# Shaping an antibody Fv against amylopullulanase

Our target is amylopullulanase from Pelotomaculum, possibly just one domain of it: MSLTWTAVTGATSYNVKRANTAGGSYTTLATIVTETNYSDTIITNGTTYYYVVTAVNANGESGNSNEVSVTPQEPQPGSPTVYRLQQTMLK

Here is our starting Fv, with VH and VL each numbered sequentially: VH: QVQLQESGPGLVAPSQSLSITCTVSGFSLTSVNVNWVRQPPGKGLEWLGMILKNGATIYNSALKSRLSISKDNSKSQVFLKMNSLHTDDTARYYCARGKSQSMDYWGQGTTVTVSS VL: DIVLTQSPASLSASVGETVTITCRASGNIYNNLAWYQQKQGKSPQLLVYYANNLADGVPSRFSGSGSGTQYSLKINSLQPDDFGSYYCQHFFKRLTFGGGTKLEIK

Computed backbone of the complex, before any changes:
């Protein structure tokens, strides 16, 4: 399962966060992500996960992106799943 | 093709400073992070620190008082400096390109021996 | 900081056997784990990233698995060229390595 987002002008890195409930308490899965994508390989088929990303610069960490919900399914041949996040850094 | 190559002094006396240069090609230092890792003879890998694509640095907390990492993007070079050397700093020193929270390309390493 | 404990520290196996090397983390690392192979006298090479993604050019007889605090590298049909040391690695704010596993071919 892969997340992707549009690069935020001025961001030095991103934090990727996940929750087990919509709008819930997020756990940070990764910090200092310099790519605009992240592969979350923690999948339990039938369990719904909720993801946000934040952008980081010298002034700090932005607010959350939109939340995406993911319910992983058994893999289908030749059809990778990609979820898009959108983030705007407030400066 | 992605390449990293370390160049260092070989032999250094205790209490002196170590300087190693990592020269890269096939990618830009403004788009990736670069890590420094060392390996004492017959022992495991120890991460020393990294320089982020924007020039910010993160160090191994046990060594941070003695380490300095910098780079010159236009020369495609990353620099490691370590002060106050001990014989325990004898190791092979590597630079490695960061990708996906890991290190996908490594230099061949350079051996530094700290001995009087 | 997260501590990674590899086991076994060393093992010997015959060509054609299947071996499993484990890496235990002192806390949940959310599959942010990589595996490296280091052949004698060579630089480390990335085998696996994000716990179960094979790096480009790595033979499919290698596989990574695990979640939470328990992770494994499996080598099916062991080849003579697989001799060397294997390291797990985690990154969050700082990067850490496991202590390594030395694989000797009988």
């Amino acid at each position: 399962m892969s997340l992707t987002w549009t690069a935020v002008t001025g961001a030095t890195s991103y934090n990727v966060k996940r929750a087990n409930t919509a709008g819930g308490s997020y756990t940070t899965l990764a910090t200092i992500v310099t790519e605009t994508n992240y592969s979350d390989t923690i999948i339990t088929n039938g369990t719904t996960y909720y993801y946000v990303v934040t952008a980081v610069n010298a002034n700090g960490e932005s607010g959350n992106s939109n939340e995406v919900s993911v319910t992983p399914q058994e893999p289908q041949p030749g059809s990778p799943t990609v979820y898009r996040l959108q983030q705007t850094m407030l400066k | 093709q992605v390449q990293l190559q370390e160049s260092g002094p070989g032999l250094v006396a205790p209490s002196q400073s170590l300087s190693i240069t990592c020269t890269v090609s096939g990618f830009s230092l403004t788009s990736v992070n670069v890590n420094w890792v060392r390996q004492p003879p017959g022992k495991g890998l120890e991460w020393l620190g990294m320089i982020l694509k924007n020039g910010a640095t993160i160090y191994n907390s046990a060594l941070k008082s003695r380490l300095s990492i910098s780079k010159d993007n236009s020369k495609s070079q990353v620099f490691l400096k370590m002060n106050s050397l001990h014989t325990d700093d004898t190791a092979r020193y590597y630079c490695a390109r960061g990708k996906s929270q890991s290190m996908d390309y490594w230099g061949q390493g350079t051996t530094v021996t700290v001995s009087s | 900081d997260i501590v990674l404990t590899q086991s076994p520290a060393s093992l010997s196996a015959s060509v054609g056997e299947t071996v499993t090397i484990t890496c235990r983390a002192s806390g949940n690392i959310y599959n942010n784990l990589a595996w490296y192979q280091q052949k004698q006298g060579k630089s480390p090479q990335l085998l696996v990233y994000y716990a179960n993604n094979l790096a480009d050019g790595v033979p499919s007889r290698f596989s990574g698995s695990g979640s939470g605090t328990q992770y494994s590298l499996k080598i099916n049909s062991l080849q003579p060229d697989d001799f060397g040391s294997y390291y797990c690695q985690h990154f969050f704010k700082r990067l850490t390595f496991g202590g390594g596993t030395k694989l000797e071919i009988k």

Every structure and outcome we discuss is a computed prediction, and nothing has been measured at the bench.

## VH K99R with VL Y50S, N52S and F92L

Predicted affinity for this variant is severely compromised. In the starting CDR-L2, VL Tyr50 rests against target Tyr38 and Ser39, and VL Asn52 against target Thr41. VL Phe92 in CDR-L3 covers target Thr28, Ala30 and Thr31, while VH Lys99 only grazes target Glu35.

The variant cannot be placed reliably, so its contacts are unknown. Losing two aromatic rings is a plausible cause. The starting design remains the running best.

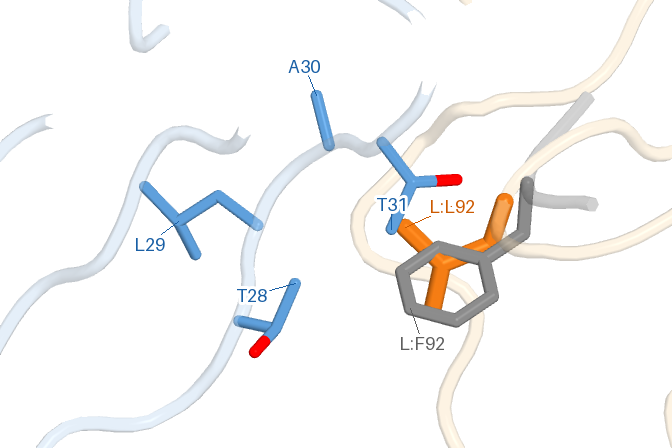
VL F92L is shown with the old side chain in gray, the new one in orange, and target Thr28, Leu29, Ala30 and Thr31 in blue. These views use one predicted model apiece and draw its polar contacts as dashes; the text follows the consensus of the predictions, so the two can differ.

## VH Q101E with VL N31L

For this binder, VH Q101E with VL N31L is predicted to hinder binding greatly. VH Gln101 in CDR-H3 hydrogen-bonds to the backbone of target Thr31. VL Asn31 in CDR-L1 hydrogen-bonds to target Thr41 and leans on target Ile42.

Again we have no dependable structure. Glutamate cannot donate a hydrogen bond as glutamine does, and leucine's side chain forms none, so both bonds may be at risk. We keep neither change.

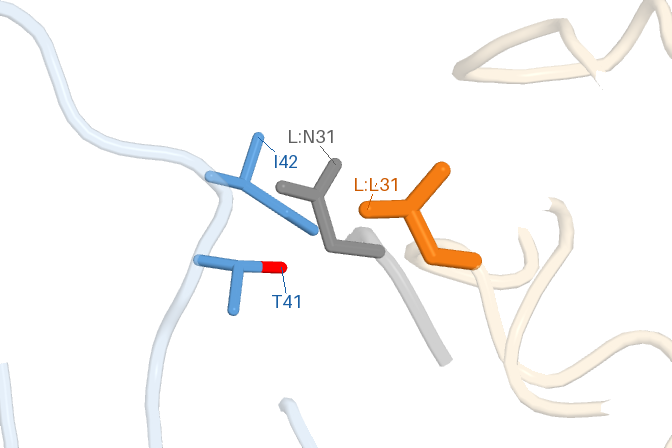
VL N31L is shown with target Thr41 and Ile42.

## VH N33V with VL N52S

The expected effect of VH N33V and VL N52S on affinity is beneficial. VH position 33, in CDR-H1, just brushes target Thr34 before and after, while VL position 52 loosens its contact with target Thr41. Valine may suit threonine's methyl group, but these contacts don't really explain the gain. This variant becomes the running best.

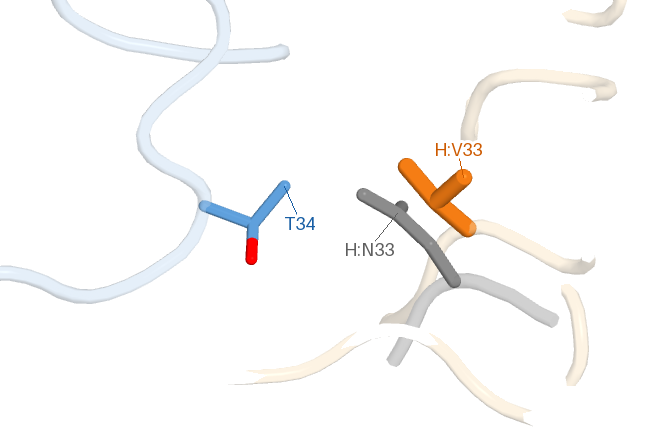
VH N33V is shown with target Thr34.

## VL F91V and F92V

When VL F91V and F92V are introduced, the modelled complex is weaker. VL Val91 still meets target Ile32, as the ring did. VL Val92, however, gives up target Thr28 and Ala30, and the backbone hydrogen bond to target Thr31 passes to VL Lys93. VL Ser67 also leaves target Ile42. Valine is probably too short to cover this stretch, and both phenylalanines stay.

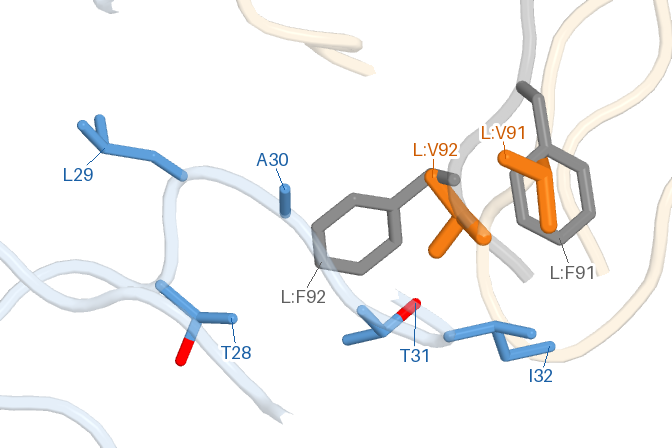
VL F92V and F91V are shown with target Thr28 through Ile32.

## VH M103L with VL L33F, N53T and R94G

For this variant, the predicted strength of binding grows. VL Asn53 had skimmed target Ser39, but none of the four new residues touches the target steadily.

Elsewhere, VL Tyr30 reaches target Ile42 as VL Ser67 lets it go, and VL Lys93 takes over the backbone bond to target Thr31 as VL Phe92 withdraws from that residue. We might infer an indirect benefit through loop shape. All four changes enter the running best.

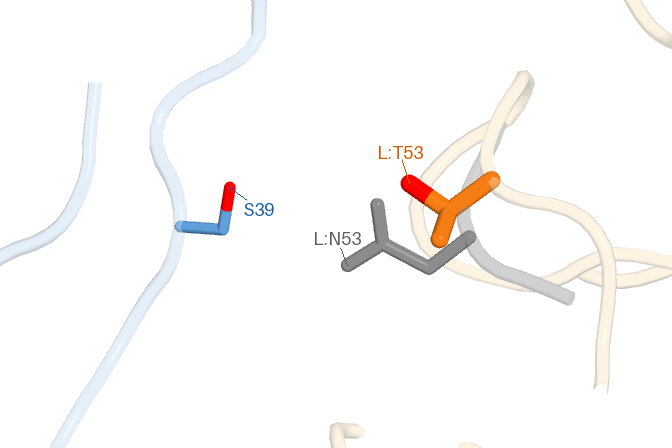
VL N53T is shown with target Ser39.

## VH N54Y and K99N

Predicted affinity for VH N54Y with K99N is compromised. In CDR-H2, VH Asn54 sits against target Thr12, and tyrosine extends that contact to target Gly10 and Ala11. VH Leu52 also closes on target Ile32, while VH position 99 stays marginal at target Glu35.

Notice that the broader contact doesn't explain the loss. Removing a positive charge near that glutamate might contribute. The running best stands.

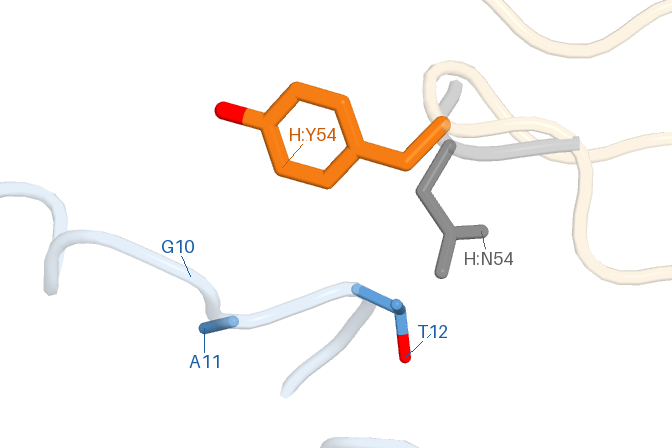
VH N54Y is shown with target Gly10, Ala11 and Thr12.

## VH L52I with VL Y30K, Y50D and F91Y

For this binder, these four changes are expected to hinder binding. VL Tyr30 lay across target Thr27, Leu29 and Ile42; lysine instead hydrogen-bonds to the backbone of target Thr28. VL Asp50 loses steady contact altogether, and VL Tyr91 leaves target Ile32.

VH Ile52 settles against target Thr12 and Thr34, and target Glu35 gains a salt bridge to VH Lys53 but loses its bond to VH Ser100. The new contacts apparently cannot repay the lost aromatic packing, so we keep the running best.

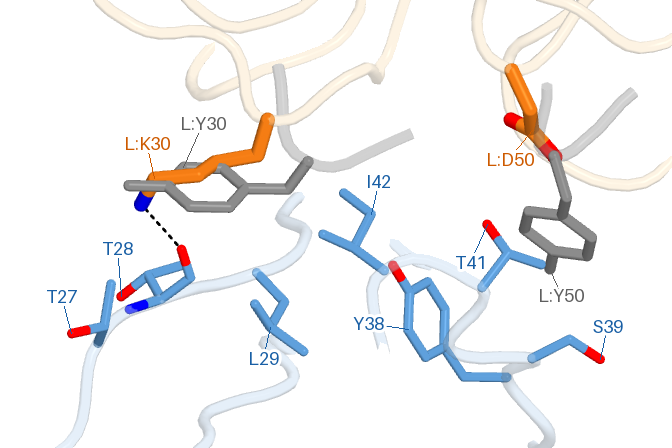
VL Y30K and Y50D are shown with target residues including Thr27, Thr28, Leu29, Tyr38 and Ser39.

## VH V33L with VL F92M

The computed effect of VH V33L and VL F92M on affinity is strongly detrimental. VH Leu33 rests on target Thr34, as valine now does in the running best. VL Met92 takes the backbone bond to target Thr31 from VL Lys93, but gives up the ring's contact with target Leu29 and Ala30. VL Asn32 also stops packing against target Tyr38. A flexible chain may be a poor substitute for a flat ring, though the leucine could share the blame. Neither change is kept.

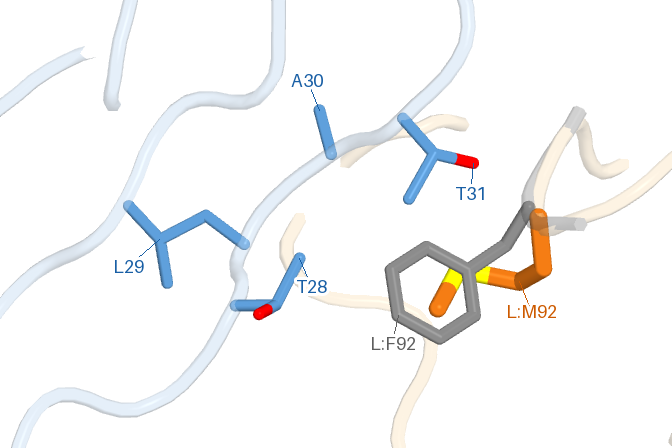
VL F92M is shown with target Thr28 through Thr31.

## VH V33N and L103M with VL F33L and S52N

When these four starting residues return, the modelled complex is much weaker. VH Asn33 adds a hydrogen bond to target Thr34 and VL Asn52 regains target Thr41, yet VL Asn32 loses its packing against target Tyr38. VH position 103 and VL position 33 make no steady target contact either way, so any role is presumably in supporting the loops. The running best holds.

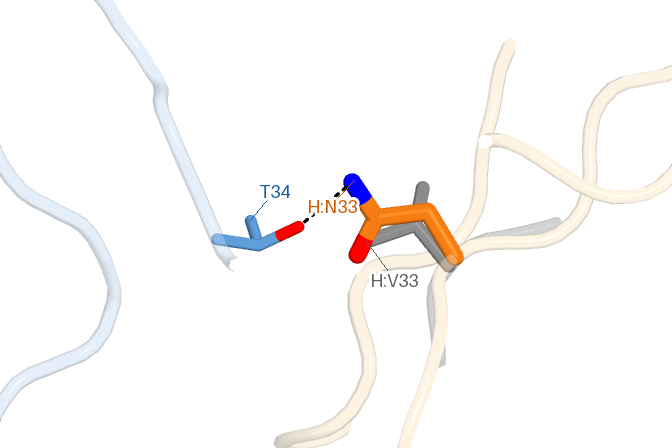
VH V33N is shown with target Thr34.

## VH K53L with VL I29V

For the variant with VH K53L and VL I29V, the predicted strength of binding grows. VH Lys53 in CDR-H2 lay against target Thr34 and hydrogen-bonded to its backbone, whereas leucine hardly reaches it. VL position 29 in CDR-L1 has no lasting target contact before or after. The contacts leave this gain unexplained, and both changes join the running best.

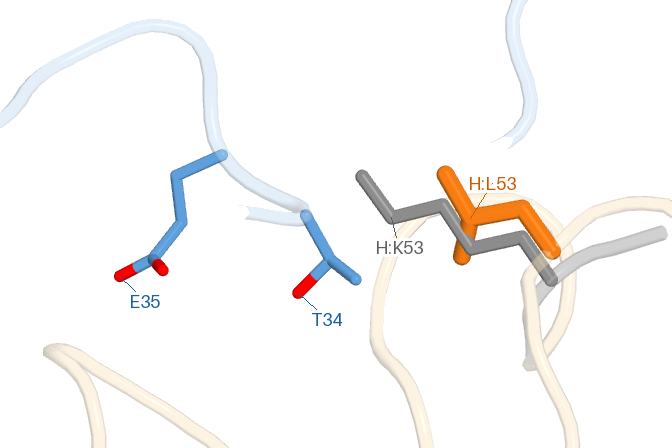
VH K53L is shown with target Thr34 and Glu35.

## VH V33N and S100N with VL F33L and T53N

Predicted affinity for this combination is severely compromised. VH Asn33 again hydrogen-bonds to target Thr34, and VH Asn100 preserves serine's backbone bond to target Glu35. VL Asn53 skims target Ser39 and Thr41, while VL Leu33 stays off the interface.

Nothing there accounts for so large a drop. But VH V33N and VL F33L have now appeared together in two large losses, which casts suspicion on one or both. We carry nothing forward.

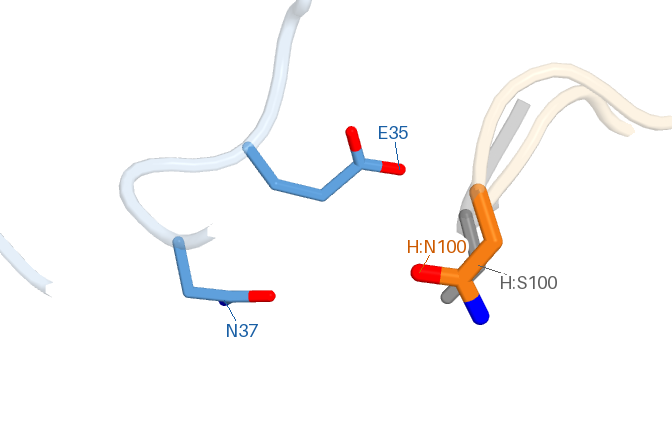
VH S100N is shown with target Glu35 and Asn37.

## VH L52Q with VL Y50D

For this binder, VH L52Q with VL Y50D is predicted to hinder binding. VH position 52 makes only glancing contacts either way. VL Asp50 loses the ring's seat on target Tyr38 and Ser39, and VH Gln101 trades its bond to target Thr31 for packing against that same tyrosine. A short, charged side chain seems ill suited to this aromatic patch. The running best is unchanged.

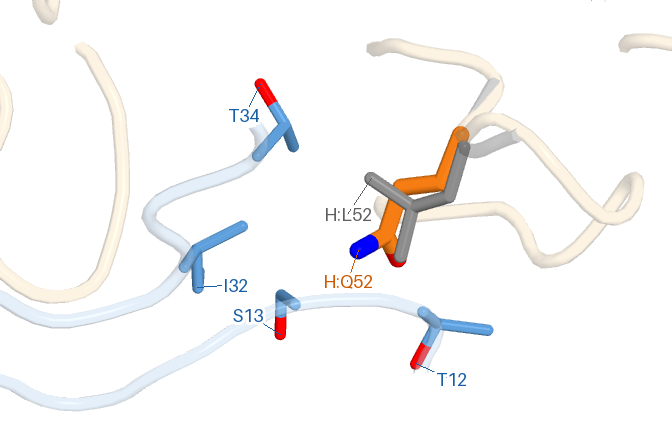
VH L52Q is shown with target Thr12, Ser13, Ile32 and Thr34.

## VH V33N and Q101L

The expected effect of VH V33N and Q101L on affinity is detrimental. VH Leu101 nestles against target Val33 and Tyr38, but forfeits the hydrogen bond to the backbone of target Thr31. VH Asn33 bonds to target Thr34 once more, perhaps without repaying the cost of stripping water from its amide. Either change could be responsible, and we keep neither.

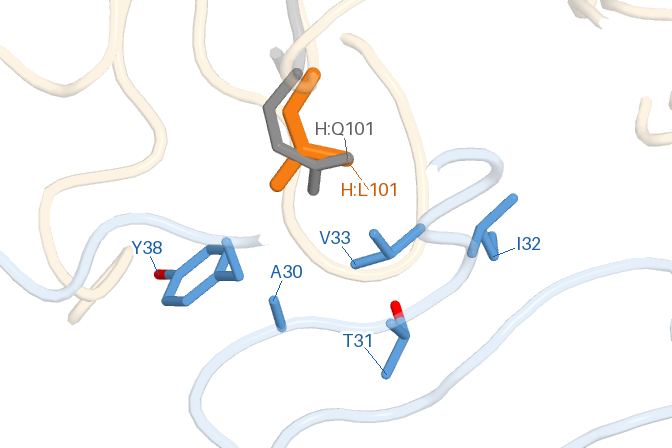
VH Q101L is shown with target Ala30 through Val33 and Tyr38.

## VH M50S and L53I

When VH M50S and L53I enter CDR-H2, the modelled complex is weaker. VH Met50 presses on target Ile32, and serine falls short of it. VH Ile53 shifts a faint contact from target Thr34 to Ala11 and Thr12. Although VH Leu52 moves onto target Ile32, losing methionine's nonpolar cover seems the likelier cost. We stay with the running best.

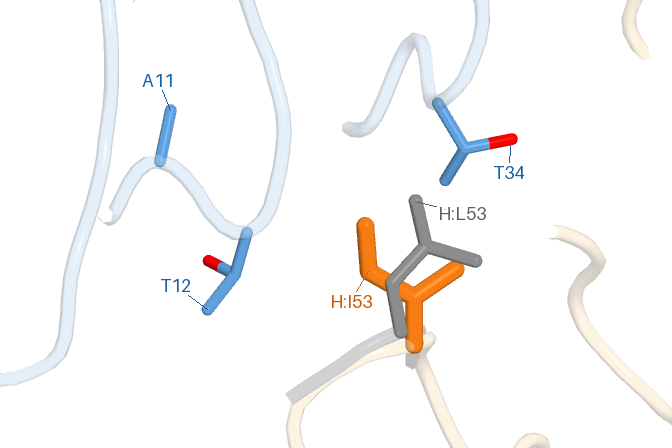
VH L53I is shown with target Ala11, Thr12 and Thr34.

## VH M50Y, L52Y and Q101I with VL N31T

For this variant, the predicted strength of binding shrinks sharply, and no trustworthy arrangement emerges. Two tyrosines might crowd target Ile32, where VH Met50 fitted and VH Leu52 lay nearby. The other changes remove the amides that bonded to target Thr31 and Thr41. We cannot separate these possibilities, and all four changes are dropped.

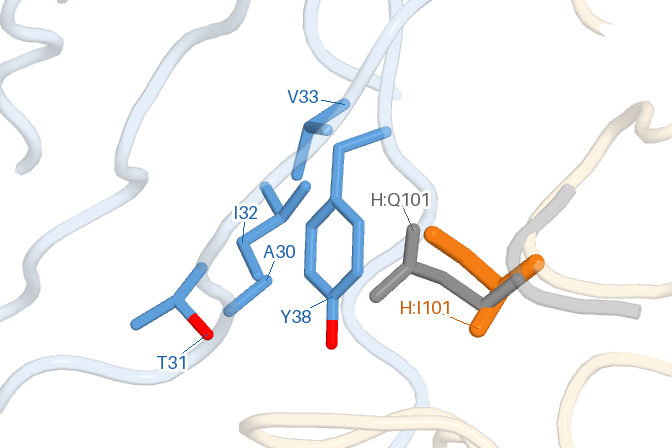
VH Q101I is shown with target Ala30 through Val33 and Tyr38.

## VH V33L and L52W with VL F91R and F92I

Predicted affinity for this set is severely compromised, and its position on the target is uncertain. Judging from the old contacts, VH Leu33 and Trp52 would add bulk near target Thr34. VL Arg91 would put a charge beside nonpolar target Ile32, and VL Ile92 removes the ring covering target Thr28 through Ala30. The running best stays.

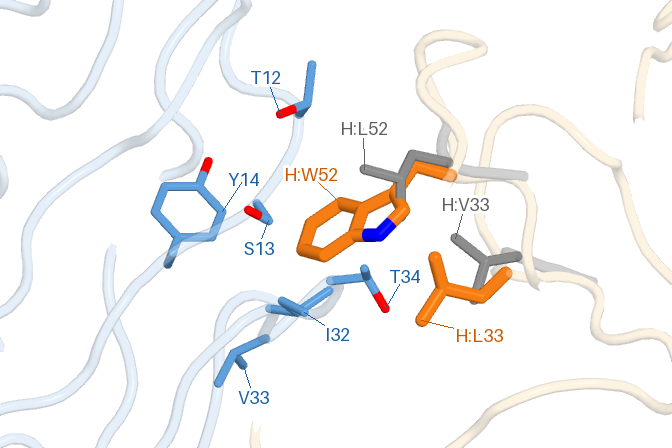
VH L52W and V33L, laid onto the earlier design's pose, are shown with target Thr12 through Tyr14 and Ile32 through Thr34.

## What this target wants from a binder

Our overall best carries VH N33V, K53L and M103L with VL I29V, L33F, N52S, N53T and R94G. It is predicted to bind far better than the start, through a confidently modelled interface.

Here is its sequence: VH: QVQLQESGPGLVAPSQSLSITCTVSGFSLTSVVVNWVRQPPGKGLEWLGMILLNGATIYNSALKSRLSISKDNSKSQVFLKMNSLHTDDTARYYCARGKSQSLDYWGQGTTVTVSS VL: DIVLTQSPASLSASVGETVTITCRASGNVYNNFAWYQQKQGKSPQLLVYYASTLADGVPSRFSGSGSGTQYSLKINSLQPDDFGSYYCQHFFKGLTFGGGTKLEIK

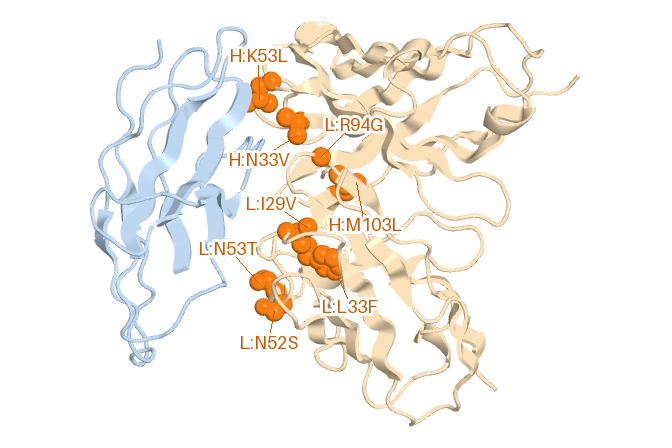
The whole final complex is shown with the target in pale blue, the binder in pale orange, and side chains that differ from the start as orange spheres.

Since changes always came in groups, our lessons about single positions are inferences. The predictions favor aromatic rings over the target's strands: VL Tyr30 on target Thr27 and Leu29, VL Phe92 on target Thr28 through Ala30, and VL Tyr50 on target Tyr38 and Ser39. On the adjoining loop they favor nonpolar cover, with VH Met50, VH Ile58 and VL Phe91 around target Ile32, and compact VH Val33 against target Thr34.

They also favor neutral amides: VH Gln101 bonding to target Thr31, VL Asn31 to target Thr41, and VL Asn32 to target Leu29 and Tyr38, with VH Asn54 resting on target Thr12. VH Ser100 and VL Lys93 add backbone bonds to target Glu35 and Thr31, respectively.

The predictions argue against swapping those rings for small, flexible or charged side chains, replacing the amides, or adding large rings to CDR-H2. An extra hydrogen bond is no guarantee of improvement. The predicted gains come with keeping the central side chains and adjusting the residues beside and behind them.